Scientist: The target is a Trm112 family protein from a Planctomycetales bacterium: MDDQWLATLRCPVSGQNLRRMTGDEHRALNEQIVAGTVFTRVGTRVQQPIDDGLCTLDGNWLYPIVAAIPQLVAAEAIELTARQSASPPVPDNSMKEVRER

The starting minibinder is: SEEEEEEEEEEEEEEEEMKKAIRKLYRMQKRIYRRYKKKLEELKEELEKEGGKSEELKREIEELKKELENMQANLETLEKLLN

The predicted pose of the binder on its target:
């Protein structure tokens, strides 16, 4: 029962359903985090291993679970593809902090 | 029986912890939703000031609308789970 309600939630970025990452996925992700090769959607490097998370069914996005609460925030979504290691800054994304000019 | 009472207590504790998590998630998501909605209106005003010509702002607005739709669906789901 505890995980069934999580399956009803959608990825804020893609709208896909979510699932809990497996233990193998968890270990592999944390190894990549320690290596410094994991980034969020907005290009922030993930600096700390995570305890748990929800990922999209296609395996592209992950949201950490912190204190039993999934952090379903589009800007903080962790990009799971190996291609993310070559991630330049997101090209001219609306998230830039230059609006006050 | 003792086993039945123990199972009922475990079920009640699990359900209460689940509802606590759902309530916390709902409050967090509602706060973020309100912030993003406000941001969307700010971006629309900025686009209007530029005469509607910035393709970057147009993409930003469309992306944020999509995110808000997904967040709204989650808020509705969470409301149903809490009722």
């Amino acid at each position: 029962m505890d995980d069934q309600w999580l399956a009803t939630l959608r990825c804020p970025v893609s709208g896909q359903n979510l699932r809990r990452m497996t233990g193998d996925e968890h270990r592999a992700l944390n190894e990549q985090i320690v290596a410094g090769t994991v980034f969020t959607r907005v290009g922030t490097r993930v600096q700390q291993p995570i305890d748990d998370g929800l990922c999209t069914l296609d395996g592209n996005w992950l949201y950490p679970i912190v204190a039993a609460i999934p952090q379903l925030v589009a800007a903080e979504a962790i990009e799971l593809t190996a291609r993310q290691s070559a991630s330049p800054p997101v090209p001219d994304n609306s998230m830039k902090e230059v609006r006050e000019r | 029986s003792e086993e039945e009472e123990e199972e009922e207590e475990e079920e009640e504790e699990e359900e209460e912890e689940m509802k606590k998590a759902i309530r916390k998630l709902y409050r967090m998501q509602k706060r973020i939703y309100r912030r993003y909605k406000k941001k969307l209106e700010e971006l629309k005003e900025e686009l209007e000031k530029e005469g509607g010509k910035s393709e970057e702002l147009k993409r930003e607005i469309e992306e944020l609308k999509k995110e808000l739709e997904n967040m709204q669906a989650n808020l509705e789901t969470l409301e149903k789970l809490l009722n």

How does it sit?

Colleague: Two helices lie against a site made mostly of loops. From the first, M18, I22 and L25 meet target W5, while K24, L25, M28 and Q29 line the target loop from I69 to L72. From the second, L78 and L81 also cover W5, N70 and N74 hydrogen-bond to the target backbone at P12 and R10, and E63 and E67 pair with target R41. All structures and binding outcomes here come from computation, not measurement.

Scientist: Binder Q29 hydrogen-bonds to the backbone of target L72, K39 has no steady contact, and L81 rests on target W5. Is Q29M+K39E+L81Q likely to harm binding?

Colleague: Yes, it is predicted to be harmful, so the starting design remains the parent. Q81 still meets W5, but M29 only grazes L72, and binder E63 loses its salt bridge. Methionine cannot replace glutamine's hydrogen bond, which may be part of the cost.

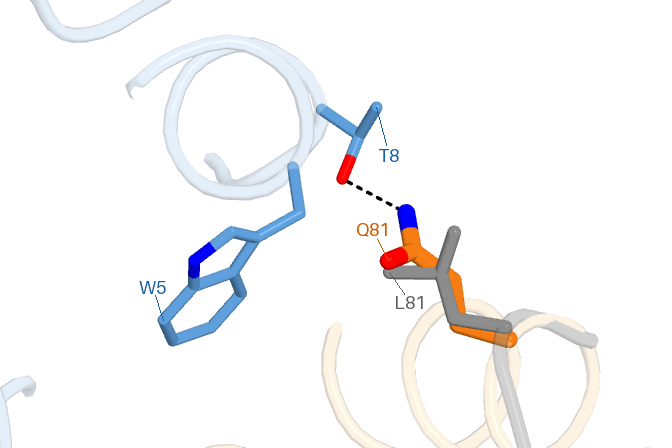
L81Q beside target W5 and T8, with the old side chain gray, the new one orange and target residues blue. Dashes in these pictures mark polar contacts in a single prediction; the description keeps to bonds found in a majority of the models.

Scientist: Binder A73 just brushes target R10. True or false: relative to the parent, A73Y would favor binding.

Colleague: True, by prediction, and this mutant becomes the parent. Y73 lies against R10, although binder N74 stops packing there. The broad aromatic ring probably gives arginine's long side chain a surface that alanine is too small to offer.

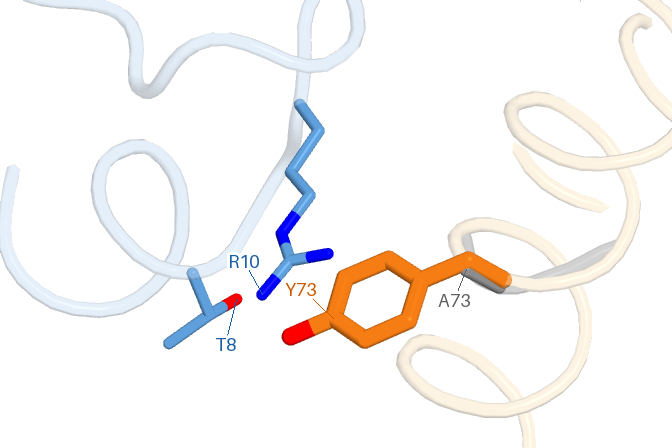
A73Y beside target T8 and R10.

Scientist: Binder M28 touches target Q71, Q29 bonds to target L72, and Y73 covers target R10. Does M28I+Q29M+Y73N make a weaker binder?

Colleague: Yes, far weaker in the model. I28 only skims target V73, M29 touches L72 without the hydrogen bond, and N73 has no lasting partner. Binder T77 gains target L9, but E63 loses its salt bridge. Losses on both helices probably add up, so no single swap takes the blame.

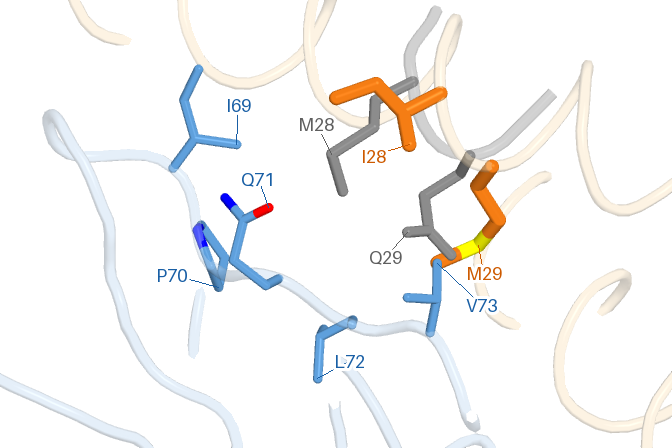
M28I and Q29M along target I69 to V73.

Scientist: Binder E8 makes no steady contact, and Y73 still lies on target R10. Tell me what E8G+Y73L does to affinity.

Colleague: It lowers predicted affinity. L73 hardly reaches R10, and although binder N74 resumes packing there, L78 loses target W5. Leucine seems a poor substitute for the ring, though glycine could also loosen the first helix.

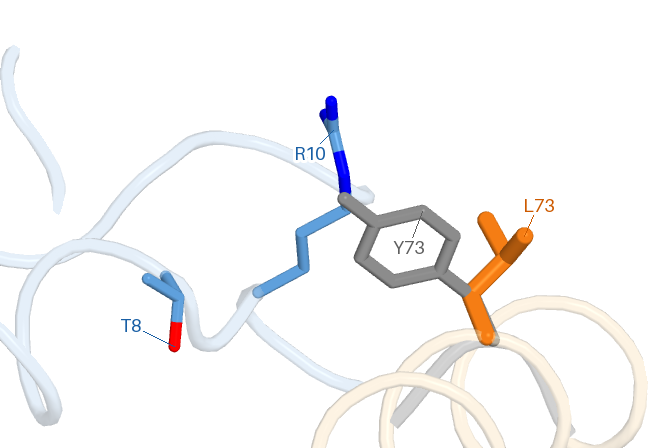
Y73L beside target T8 and R10.

Scientist: Binder A21 grazes target W5 and I69, M28 leans on target Q71, and L64 has no regular partner. Does A21D+M28Q+L64T represent an improvement in binding?

Colleague: Yes, a predicted improvement, and all three swaps enter the parent. D21 packs against I69, Q28 hydrogen-bonds to Q71, and binder Y36 gains target A74, while T64 stays out of contact. Glutamine plausibly suits this loop by adding a polar tip at about methionine's length, but its share is not isolated.

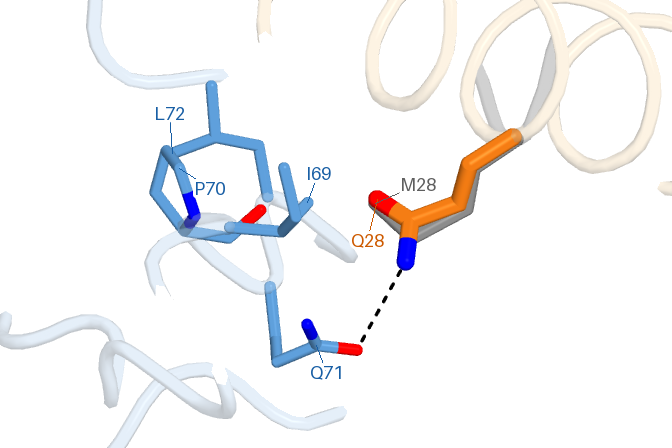
M28Q beside target I69, P70, Q71 and L72.

Scientist: Binder K24 rests on target I69. E63 and E67 both form salt bridges with target R41, and E67 also touches target A74. In what direction, if any, would K24R+E63V+E67A move binding?

Colleague: Predicted binding stays about level, and the parent is kept. R24 retains I69 and adds a hydrogen bond to the backbone of target A67. V63 packs against R41, binder A67 brushes target P12 and A74, and binder D21 loses I69. Either the new contacts offset the lost salt bridges, or those bridges contribute little.

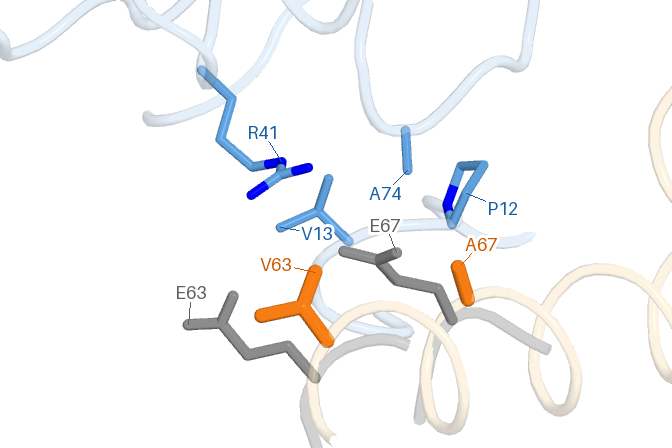
E67A and E63V near target P12, V13, R41 and A74.

Scientist: Binder M18 sits against target W5. Is M18H likely to be harmful?

Colleague: Yes, it is expected to hurt binding. H18 leaves W5 and makes only glancing contact with target D2. Flexible, nonpolar methionine probably fits the tryptophan ring better than the shorter, more polar histidine does.

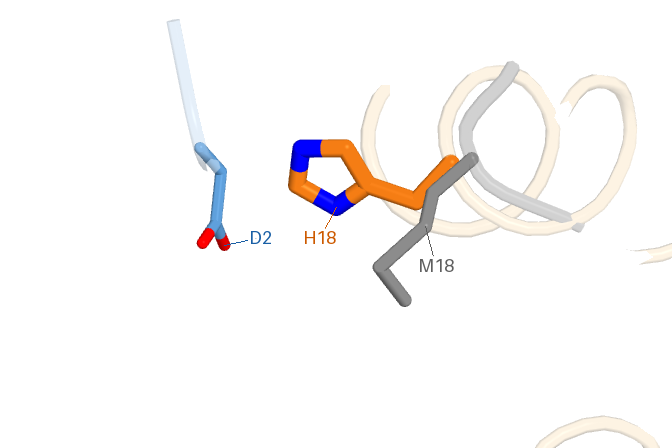
M18H near target D2, with the old binder laid onto the new pose.

Scientist: Binder E56 has no steady contact with the target. True or false: E56K would favor binding over the parent.

Colleague: False; computed binding is essentially unaffected, and the swap is not kept. K56 finds no partner either, which probably explains why reversing the charge is tolerated. Binder D21 loses target I69 at no evident cost.

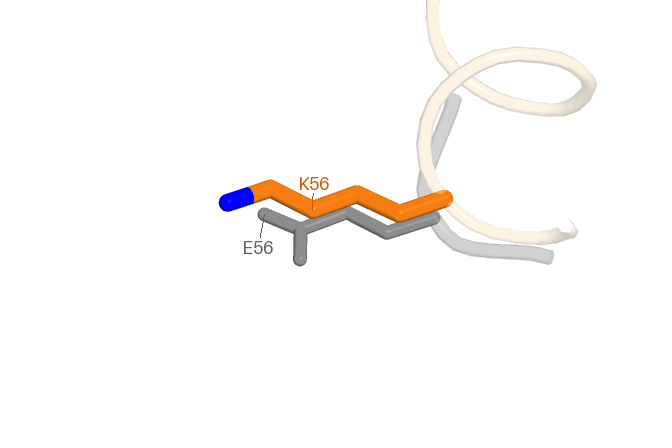
E56K, with no target residue close enough to be drawn.

Scientist: Binder M18 touches target W5, while N70 packs against target P12 and bonds to its backbone. Does M18K+N70S make this a weaker binder?

Colleague: Yes, it is predicted to be much weaker. Yet K18 still touches W5, and S70 keeps the P12 packing while bonding to the backbone of target C11. The contacts alone don't explain so large a drop. A charge in the nonpolar cluster, or serine's shorter reach, could be responsible.

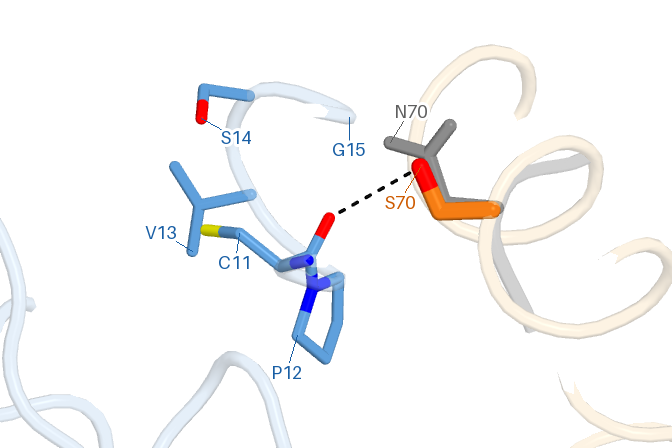
N70S along target C11 to G15.

Scientist: Binder Q28 bonds to target Q71, T64 has no steady partner, and Y73 covers target R10. Tell me what restoring the starting residues, Q28M+T64L+Y73A, does to affinity.

Colleague: It lowers modelled affinity sharply. M28 meets target I69 and Q71 without a hydrogen bond, and neither L64 nor A73 holds a contact. Binder Y36 also loses target A74 and its bond to the backbone of target A75. This fits a role for both the glutamine and the ring at 73, without separating them.

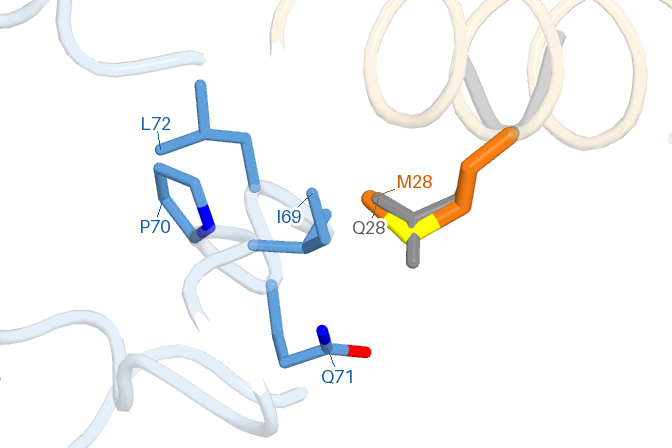
Q28M beside target I69, P70, Q71 and L72.

Scientist: Binder E63 has its salt bridge to target R41. Is the E63T mutant an improvement?

Colleague: No; predicted binding is neither better nor worse, so the parent stands. T63 scarcely touches R41, suggesting that this bridge is dispensable. Exposed charge pairs often add little because water competes for both partners.

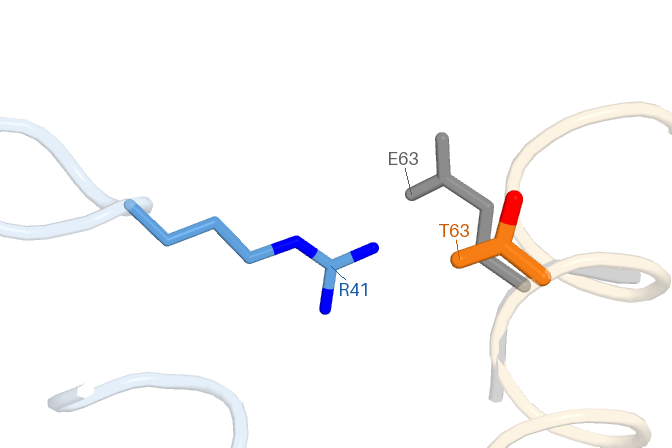
E63T beside target R41.

Scientist: With binder E63 paired to target R41, and L78 against target W5 and L9, which way, if any, would E63D+L78E move binding?

Colleague: Downward, in the prediction. D63 loses contact, E78 only brushes L9, and binder Y36 loses its backbone bond, though N74 regains packing on target R10. Since threonine at 63 is tolerated, the likelier cause is putting a charged group where leucine covers nonpolar surface.

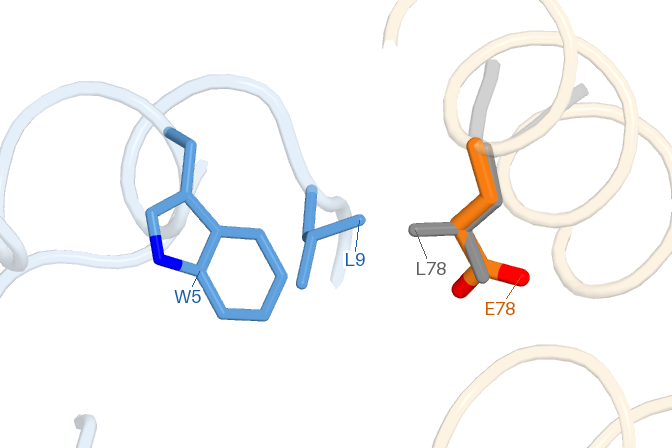
L78E beside target W5 and L9.

Scientist: Binder M18 meets target W5, and Y36 rests on target A74 while bonding to the backbone of A75. Is M18L+Y36L likely to harm binding?

Colleague: Yes, harm is predicted. L18 keeps W5, but L36 has no stable contact, and binder D21 slips off target I69. Leucine lacks tyrosine's reach and hydroxyl, which may explain the loss, though a poorer fit at 18 remains possible.

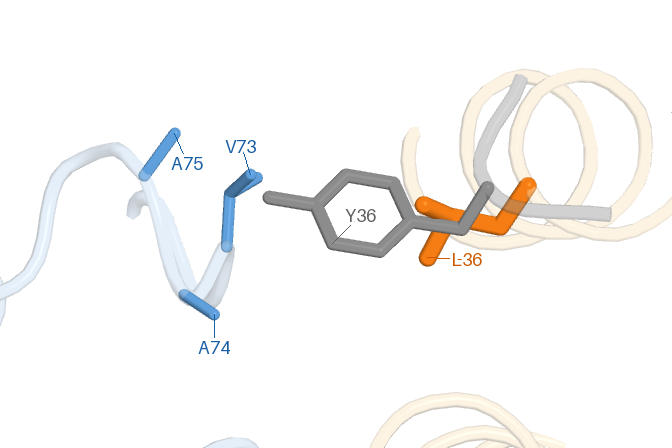
Y36L near target V73, A74 and A75.

Scientist: In this parent, binder E14 has no steady partner, Y36 holds target A74 and A75, and E63 pairs with target R41. True or false: E14L+Y36F+E63K would favor binding.

Colleague: False; it is expected to disfavor binding. L14 grazes target D2, F36 loses contact, K63 puts a positive charge near R41, and binder I32 comes off target V73. Phenylalanine lacks only the hydroxyl, so that group may anchor the ring, but charge repulsion could also account for the decline.

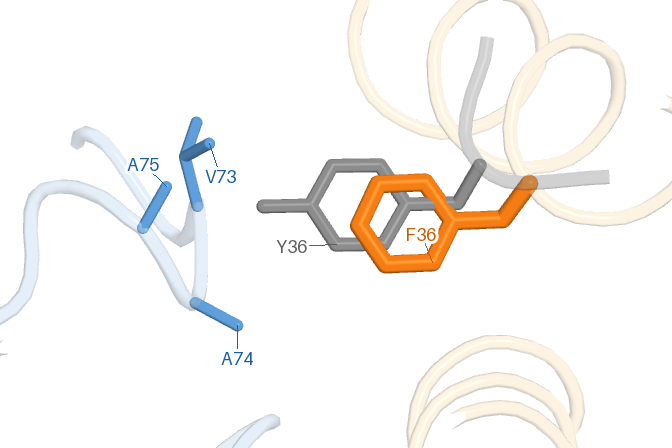
Y36F near target V73, A74 and A75.

Scientist: Binder I32 lies against target V73, while E67 pairs with target R41 and touches A74. Does I32V+E67A make a weaker binder?

Colleague: No, a stronger one by prediction, and it becomes the parent. V32 keeps V73, binder A67 lightly touches target P12 and A74, and binder E60 gains a salt bridge to target R99. Smaller side chains may let the helices settle better. E67A also appears in an earlier neutral mutant, so it cannot take the credit alone.

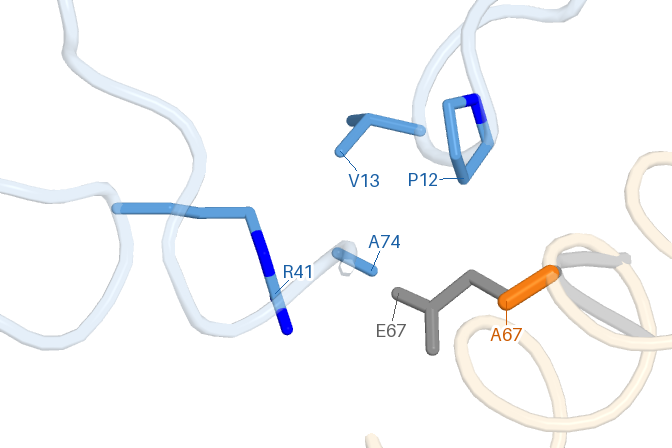
E67A near target P12, V13, R41 and A74.

Scientist: Binder D21 touches target I69, R35 forms a salt bridge with target E100, and K66 leans on target S14. Tell me what D21F+R35H+K66F does to affinity.

Colleague: It lowers computed affinity. F21 reaches target W5, A68 and I69, and F66 covers target V13 and S14, but H35 loses E100. Binder L25 also loses I69, E60 loses target R99, and N70 loses a backbone bond to target C11. The bulky rings may win their contacts by displacing more useful ones.

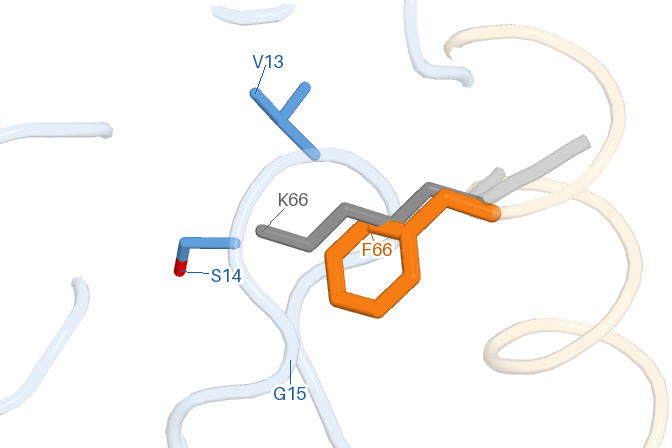
K66F beside target V13, S14 and G15.

Scientist: With binder K66 resting on target S14, does K66Q represent an improvement?

Colleague: No; modelled binding is about the same, and the parent stays. Q66 skims target P12 and V13, and binder E60 loses its bridge to target R99. Neither that bridge nor the lysine's charge seems essential.

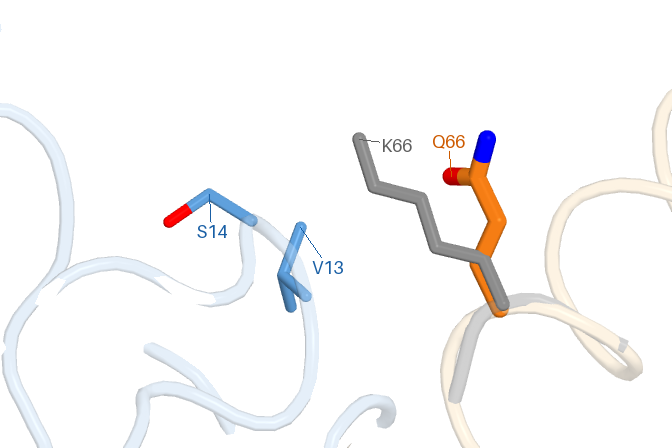
K66Q beside target V13 and S14.

Scientist: Which design comes out best overall?

Colleague: The one carrying A21D+M28Q+I32V+L64T+E67A+A73Y. It is predicted to bind far better than the start, with a confidently modelled interface. Its sequence is: SEEEEEEEEEEEEEEEEMKKDIRKLYRQQKRVYRRYKKKLEELKEELEKEGGKSEELKREIEETKKALENMQYNLETLEKLLN

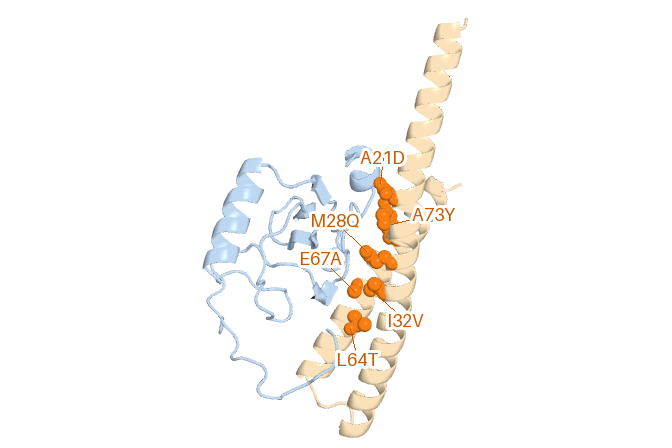
The final complex, with the target pale blue, the binder pale orange and side chains that differ from the start as orange spheres.

Scientist: So what does this target want from a binder?

Colleague: The predictions favor nonpolar cover for target W5 and L9, supplied by binder M18, I22, L25, L78 and L81. Along the loops, they favor side chains that hydrogen-bond to the target backbone. In the best design, binder Q28 bonds to target P70 and L72, Q29 to L72, N70 to C11 and P12, and N74 to R10. They also favor tyrosine at binder 73, against target R10, which is the only gain traced to a single swap, and probably at 36, by target A74 and A75. The smaller pair of V32 and A67 on the binder is favored together.

The predictions argue against polar or charged residues at binder 18 and 78, methionine in place of the loop-facing glutamines, and added bulk at 21 and 66, though most of that evidence comes from combined swaps. Salt bridges to target R41 appear optional, but a positive charge beside it is probably best avoided.